# Shaping a minibinder against an acyl-ACP thioesterase hotdog domain

The surface covered by this 66-residue minibinder ran from a helical face of mixed polar and nonpolar character, across a largely hydrophobic stretch of β-sheet, to the neighboring loops. It belonged to an acyl-ACP thioesterase N-terminal hotdog domain-containing protein from Cytophagales.

Target sequence: MLAIYESTFEVTAADLDDMQHVNNVRYLQWVQDVSEAAWTQTAKPKWLEQYKWVAINHFIEYKKPAFLGDKILVKTHVQEHTGVKSNRLVRMFNATTGDLLMQSSSWWCMIDANSLKPTRIPKEVTEAFV

Starting binder: SIDDALVIINIYFNKKTGRYFAIINIFHKDGRPQMALVGKTAKTKKGAFKNALIHLQILKDVEALD

Predicted complex (target, then binder):
């Protein structure tokens, strides 16, 4: 079973650039926020204490602009993992029109929460997100 | 390598949360595309900058695993 996290939110004036489109920096923040939410929702309390995630990179494609008052539907899941790394796909849609607004692929490193060093992703964690 | 890269850190304030965050721009010399990352938030500019430096060290540690 594919562990898909979904959420919705509305674009506000604080999210816009001077072109009245959603700011690209805001999309990066949204990718980070939704990735953390997906982890927090699925992770066992023990995992939340022991592990944190740090972004290694983001590859983002901006398909269509978003505007003030648009309702955004976000869907995200883990596509792949290897050793200390996990790849997460994020897609954001206009909830009214169904248009794909952006798509991202991000590599995340699991770290030990105390040492802040990369740590191998436990099998139980990888199985929870397939 | 991160050690050879030009790194530019910009600190922003999020009005909705009242917290600061860094955008970390990394320009590799080896022809890889520019990367932009979001650092962990903090209550102060100094804290956000410290978080960005920790983030960069973790990236170096990940590279060393290769």
């Amino acid at each position: 079973m594919l562990a898909i996290y979904e959420s919705t939110f509305e674009v506000t004036a604080a999210d816009l650039d001077d072109m009245q489109h959603v700011n690209n920096v805001r999309y990066l923040q949204w990718v980070q926020d939704v990735s953390e939410a997906a982890w927090t929702q699925t992770a066992k309390p023990k995992w939340l204490e022991q592990y944190k995630w740090v972004a290694i990179n983001h590859f983002i494609e901006y398909k269509k602009p978003a505007f003030l008052g648009d309702k955004i539907l976000v869907k995200t899941h883990v596509q792949e993992h290897t050793g200390v790394k996990s790849n997460r796909l994020v897609r954001m849609f206009n909830a009214t029109t169904g248009d794909l607004l952006m798509q991202s692929s991000s590599w995340w490193c699991m770290i030990d929460a105390n040492s802040l060093k990369p740590t191998r992703i436990p099998k139980e964690v990888t199985e929870a997100f397939v | 390598s991160i050690d050879d890269a030009l790194v530019i850190i910009n600190i922003y304030f999020n009005k909705k949360t009242g917290r600061y965050f860094a955008i970390i721009n990394i320009f590799h010399k080896d022809g890889r595309p520019q990367m932009a990352l979001v650092g962990k938030t903090a209550k102060t500019k100094k804290g956000a900058f410290k978080n960005a430096l920790i983030h960069l060290q973790i990236l170096k540690d990940v590279e060393a695993l290769d």

All structures and changes in binding described here were computed, and none was measured experimentally. Each step made one mutation in the parent, meaning the best binder up to that point, and only favored mutations were carried forward.

## The target's sheet and neighboring loops

In step 1, mutating methionine 35 to glycine made no appreciable difference to the calculation. The methionine, on the binder's third strand, had rested against target Asn57, whereas glycine kept no stable contact. Elsewhere, binder Val62 picked up target Pro118. The methionine side chain therefore seemed dispensable in this parent.

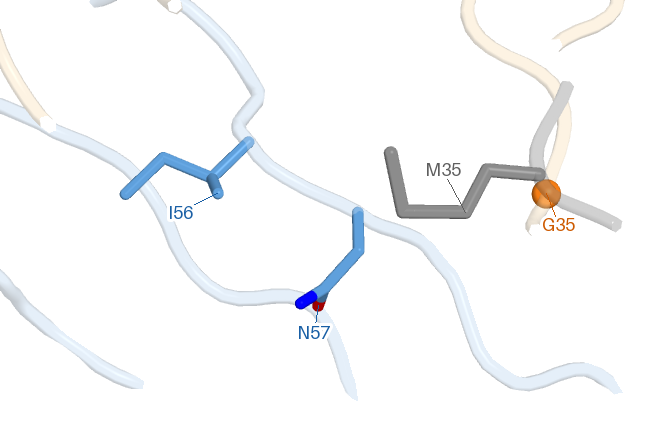
Methionine 35 to glycine near target Ile56 and Asn57, with the old side chain in gray, the new residue in orange and target residues in blue. The close-ups each come from a single predicted structure, whose polar contacts are dashed; the description keeps to bonds found in a majority of the models.

Step 2, leucine 65 to glutamine, was disfavored. From the end of the binder's helix, the leucine had nestled against target Val84 and Pro118. With glutamine, the binder could not be placed reliably, probably because a polar amide suited that nonpolar patch poorly.

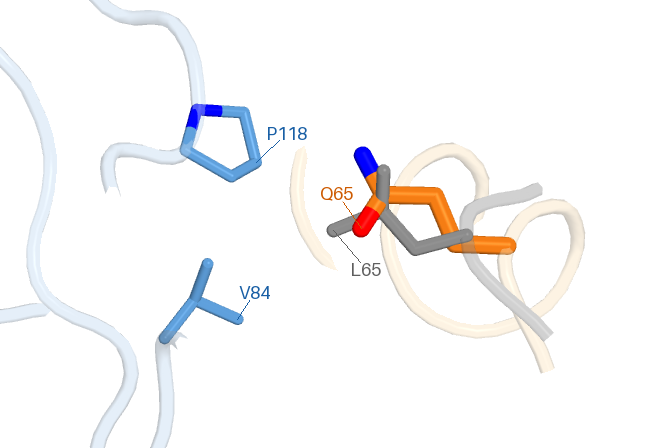
Leucine 65 to glutamine, beside target Val84 and Pro118.

## The target's helical face

Step 3 changed phenylalanine 21 to aspartate, which the calculation favored, and this became the parent. The ring, on the binder's second strand, had covered target Val25 and Gln29. Aspartate only grazed Gln29, which binder Val38 now also reached. Removing the bulky ring may have let neighboring residues settle against the target's helix.

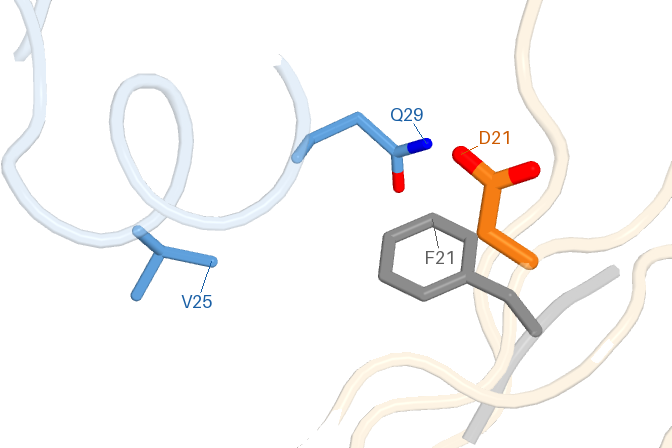
Phenylalanine 21 to aspartate, with target Val25 and Gln29.

Asparagine 14 to aspartate, in step 4, was disfavored. On the binder's first strand, a glancing contact with target Arg26 became a salt bridge, but binder Lys40 also came close to target Lys52. Repulsion between the lysines may have offset the new ion pair.

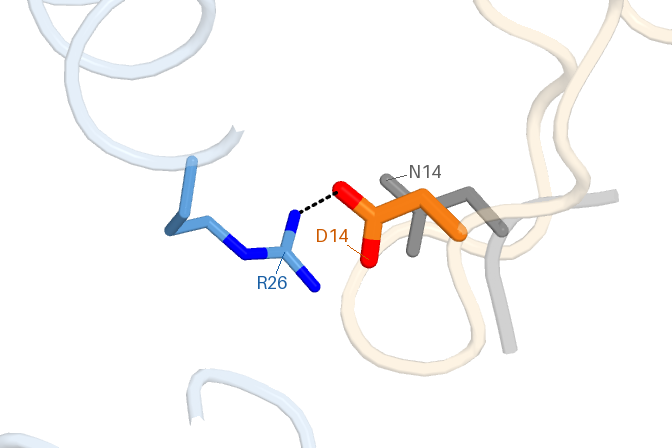
Asparagine 14 to aspartate, next to target Arg26.

## The binder's C-terminal region and the loop after its third strand

The calculation was indifferent to step 5, aspartate 66 to glutamate. Either acid at the binder's last position formed a salt bridge with target Lys85, suggesting that the exact reach mattered little.

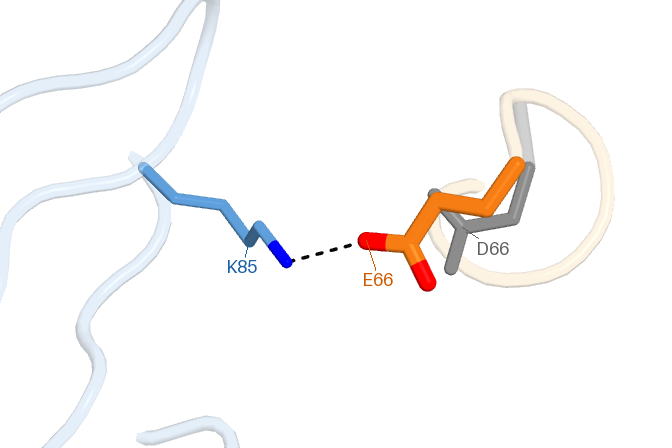
Aspartate 66 to glutamate, with target Lys85.

Step 6, valine 38 to leucine, was neutral. Both versions of this loop residue lay against target Leu28, Gln29 and Gln32, so the extra carbon found no new partner. Binder Lys16 also lost its packing against target Thr12.

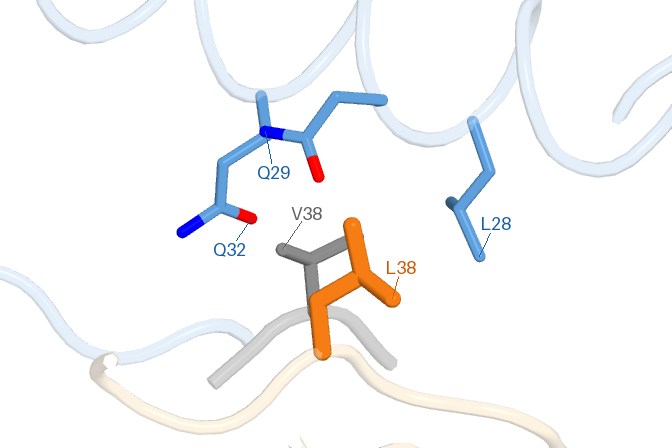
Valine 38 to leucine, alongside target Leu28, Gln29 and Gln32.

In step 7, aspartate 66 to tryptophan was strongly disfavored. It removed the charge that had paired with target Lys85, and no trustworthy arrangement of the complex emerged. The lost charge, the bulky indole ring or both could have been responsible.

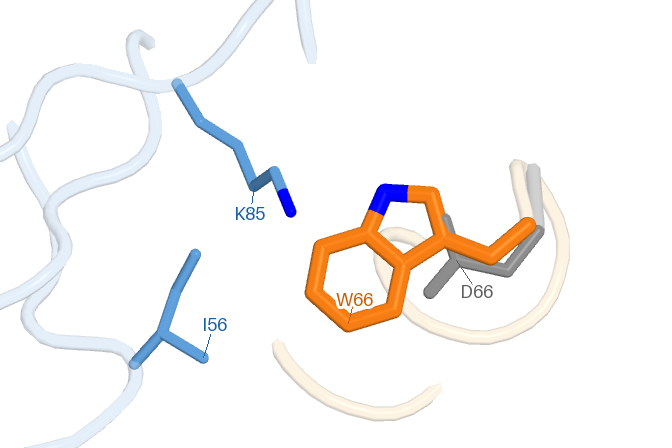
Aspartate 66 to tryptophan, near target Ile56 and Lys85.

Changing aspartate 61 to glutamate in step 8 left the prediction about level. From the binder's helix, both acids paired with target Lys117 and leaned on target Pro118, which probably explained the tolerance. Packing between binder Lys16 and target Thr12 again disappeared without evident cost.

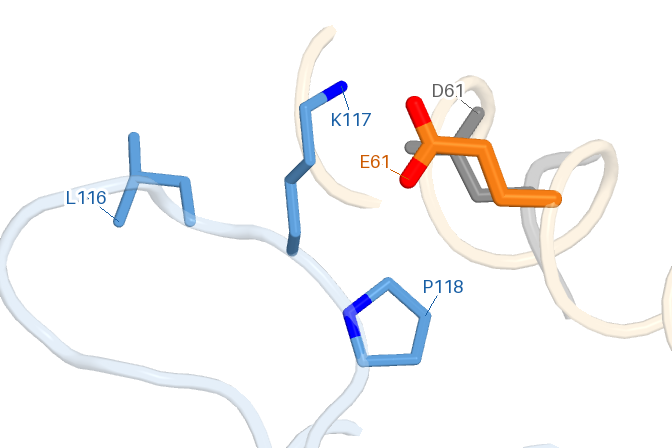
Aspartate 61 to glutamate, with target Leu116, Lys117 and Pro118.

Step 9 took lysine 40 to asparagine, and the calculation disfavored it. This loop position gave up a salt bridge with target Glu36 and found no lasting replacement. Three other binder residues lost packing too: Lys16 with target Thr12, Ile23 with target Val25, and Leu37 with target Asn57.

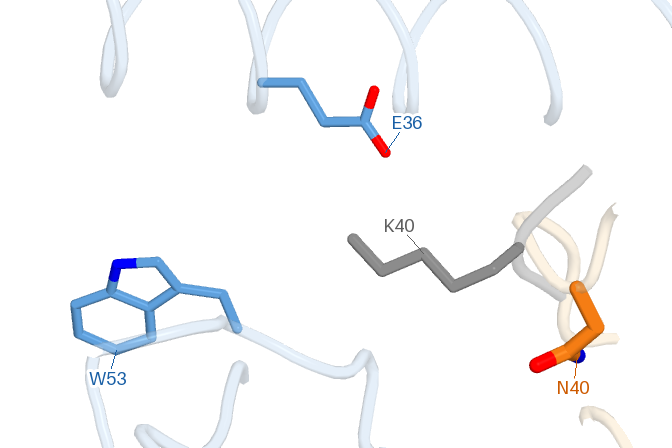
Lysine 40 to asparagine, near target Glu36 and Trp53.

Step 10 took lysine 40 to glutamine, which was favored and carried forward. Glutamine also gave up the bridge to target Glu36, and merely brushed target Lys52, so losing that bridge could not alone explain the asparagine result. A neutral side chain may have eased repulsion near Lys52, with the longer amide preserving packing that the shorter one disturbed.

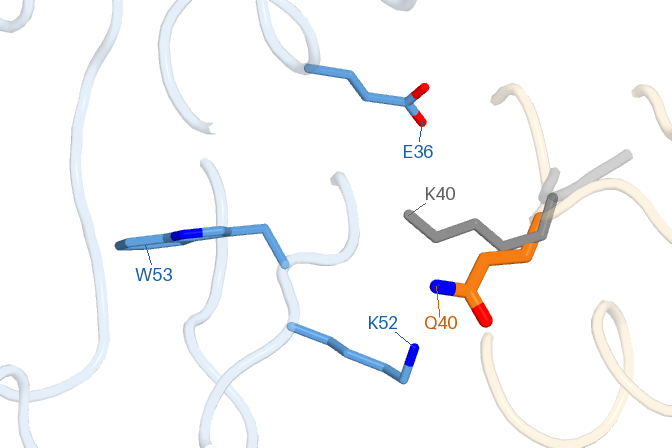
Lysine 40 to glutamine, near target Glu36, Lys52 and Trp53.

## The binder's helix and third strand along the sheet

Valine 62 to tryptophan, in step 11, was heavily disfavored by the calculation. The valine had sat against target Cys109, and with tryptophan the binder's placement became uncertain. There was probably too little room between helix and sheet for so large a ring.

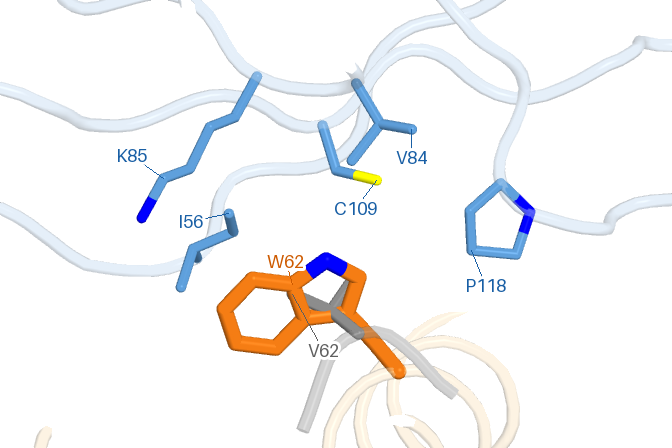
Valine 62 to tryptophan, among target Ile56, Val84, Lys85, Cys109 and Pro118.

Proline 33 to isoleucine, in step 12, was strongly favored and gave the next parent. Proline had made no persistent contact and isoleucine only skimmed target Asn57, so direct contact hardly explained the gain. Elsewhere, binder Tyr12, Lys16 and Ile23 gained packing against target Val25, Ala14 and Leu28, respectively. Binder Leu37 left target Ala55 and Asn57, and binder Val38 left target Leu28.

Proline restricts the backbone and lacks an amide hydrogen, which makes it an awkward strand residue. Replacing it may have freed the binder's third strand and allowed the wider interface to reseat.

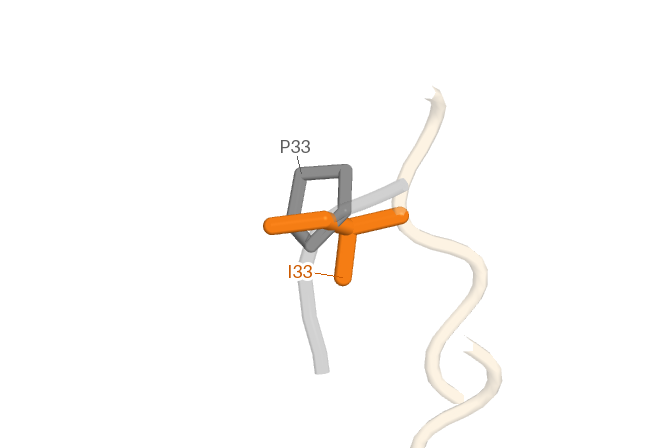
Proline 33 to isoleucine, with no target residue near enough to be drawn.

## Polar contacts on either side of the sheet

Step 13 returned to asparagine 14 to aspartate, and this time the calculation showed no preference. A hydrogen bond to target Gln29 was traded for a salt bridge with target Arg26, and binder Lys16 no longer sat close to that arginine's like charge. These changes may have roughly canceled. The contrast with step 4 showed that a mutation's predicted effect could depend on its parent.

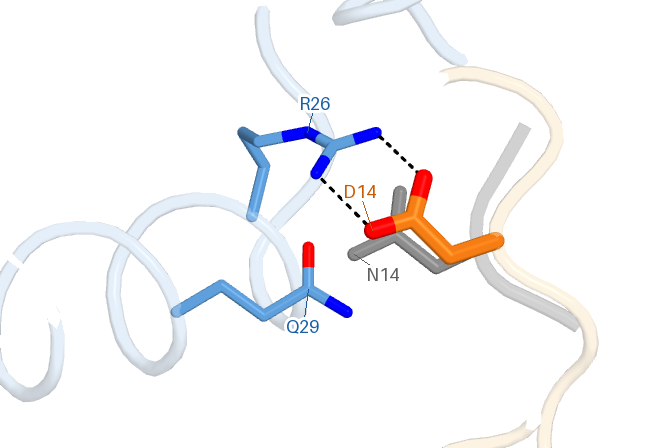
Asparagine 14 to aspartate, with target Arg26 and Gln29.

In step 14, aspartate 21 to glutamate was neither favored nor disfavored. The aspartate by now formed a hydrogen bond with target Gln29, while glutamate packed against the same residue, apparently an even exchange.

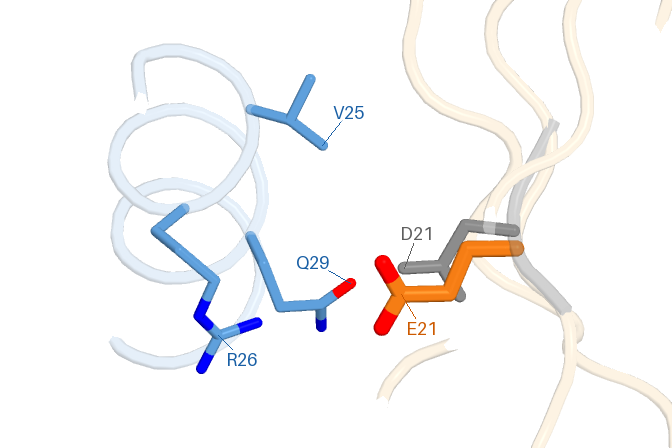
Aspartate 21 to glutamate, beside target Val25, Arg26 and Gln29.

Step 15 repeated aspartate 66 to glutamate, again with essentially no effect. The salt bridge to target Lys85 survived in this parent as well.

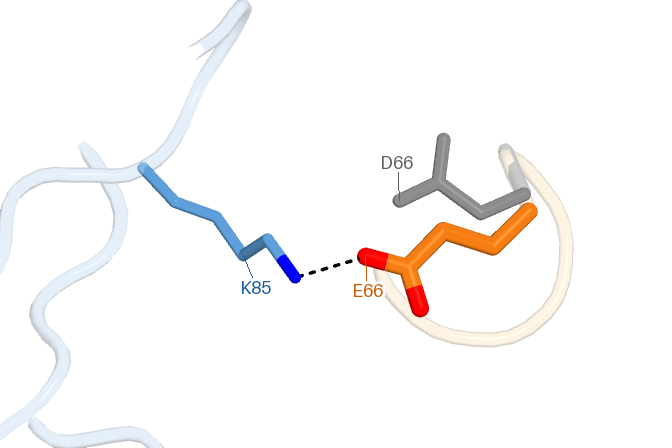
Aspartate 66 to glutamate, next to target Lys85.

## The binder's third strand

Isoleucine 33 to valine, in step 16, came out even with the parent. Both residues made only faint contact with target Asn57. Both are also β-branched and well suited to strands, consistent with this position acting mainly through backbone shape.

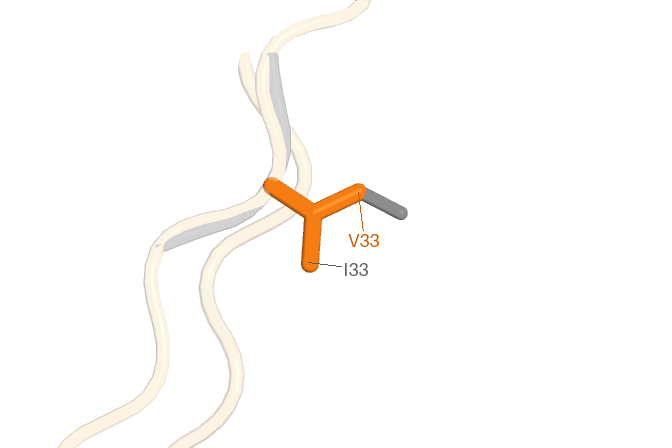
Isoleucine 33 to valine, with no target residue close enough to appear.

Step 17, glutamine 34 to phenylalanine, was sharply disfavored. The glutamine had hydrogen-bonded to the backbone of target Ile56 and lain against target Asn57. The variant gave no dependable model of the complex, plausibly because a phenyl ring added bulk and could not supply that hydrogen bond.

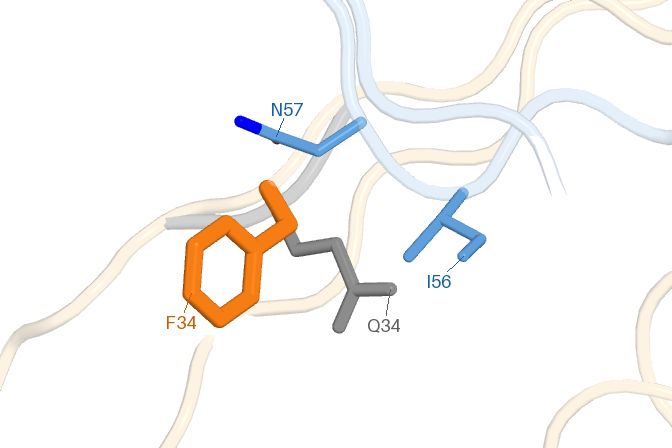
Glutamine 34 to phenylalanine, with the variant overlaid on the parent's pose near target Ile56 and Asn57.

## The interface as a whole

The best design was the one made in step 12, which the calculation strongly favored over the start. It combined phenylalanine 21 to aspartate, lysine 40 to glutamine and proline 33 to isoleucine.

Final binder: SIDDALVIINIYFNKKTGRYDAIINIFHKDGRIQMALVGQTAKTKKGAFKNALIHLQILKDVEALD

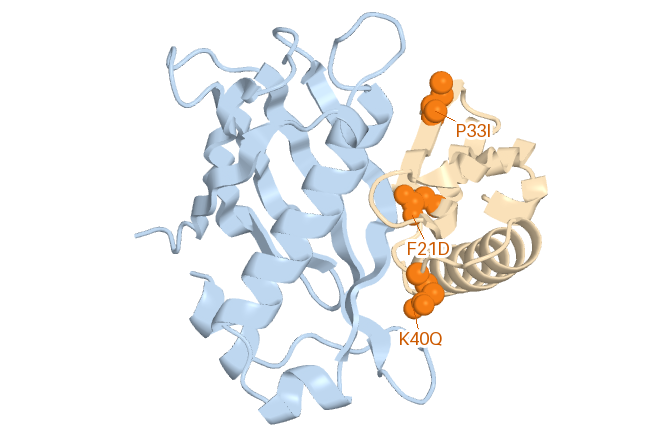
The final complex, with the target in pale blue, the binder in pale orange and the side chains that differ from the start as orange spheres.

Over the target's sheet and loops, the predictions favored a binder helix with a nonpolar face: compact Val62 against target Cys109 and Pro118, and Leu65 against target Val84 and Pro118. Binder His55, Ile58 and Leu59 extended that surface but were never varied. Either acid served at binder positions 61 and 66, opposite target Lys117 and Lys85.

Along the third strand, the predictions favored isoleucine or valine at position 33 and a hydrogen-bonding glutamine at 34, while the backbones of binder Met35 and Leu37 bonded to target His58. At the helical face, binder Tyr12 and Ile23 covered target Val25, and binder Lys16 paired with target Asp15. Nearby, the preferred binder residues were an acid at 21 and glutamine at 40, with no gain from replacing Asn14 by aspartate.

The choices to avoid, as far as predicted binding went, were proline at 33, phenylalanine at 21 or 34, asparagine at 40, glutamine at 65, and tryptophan at 62 or 66.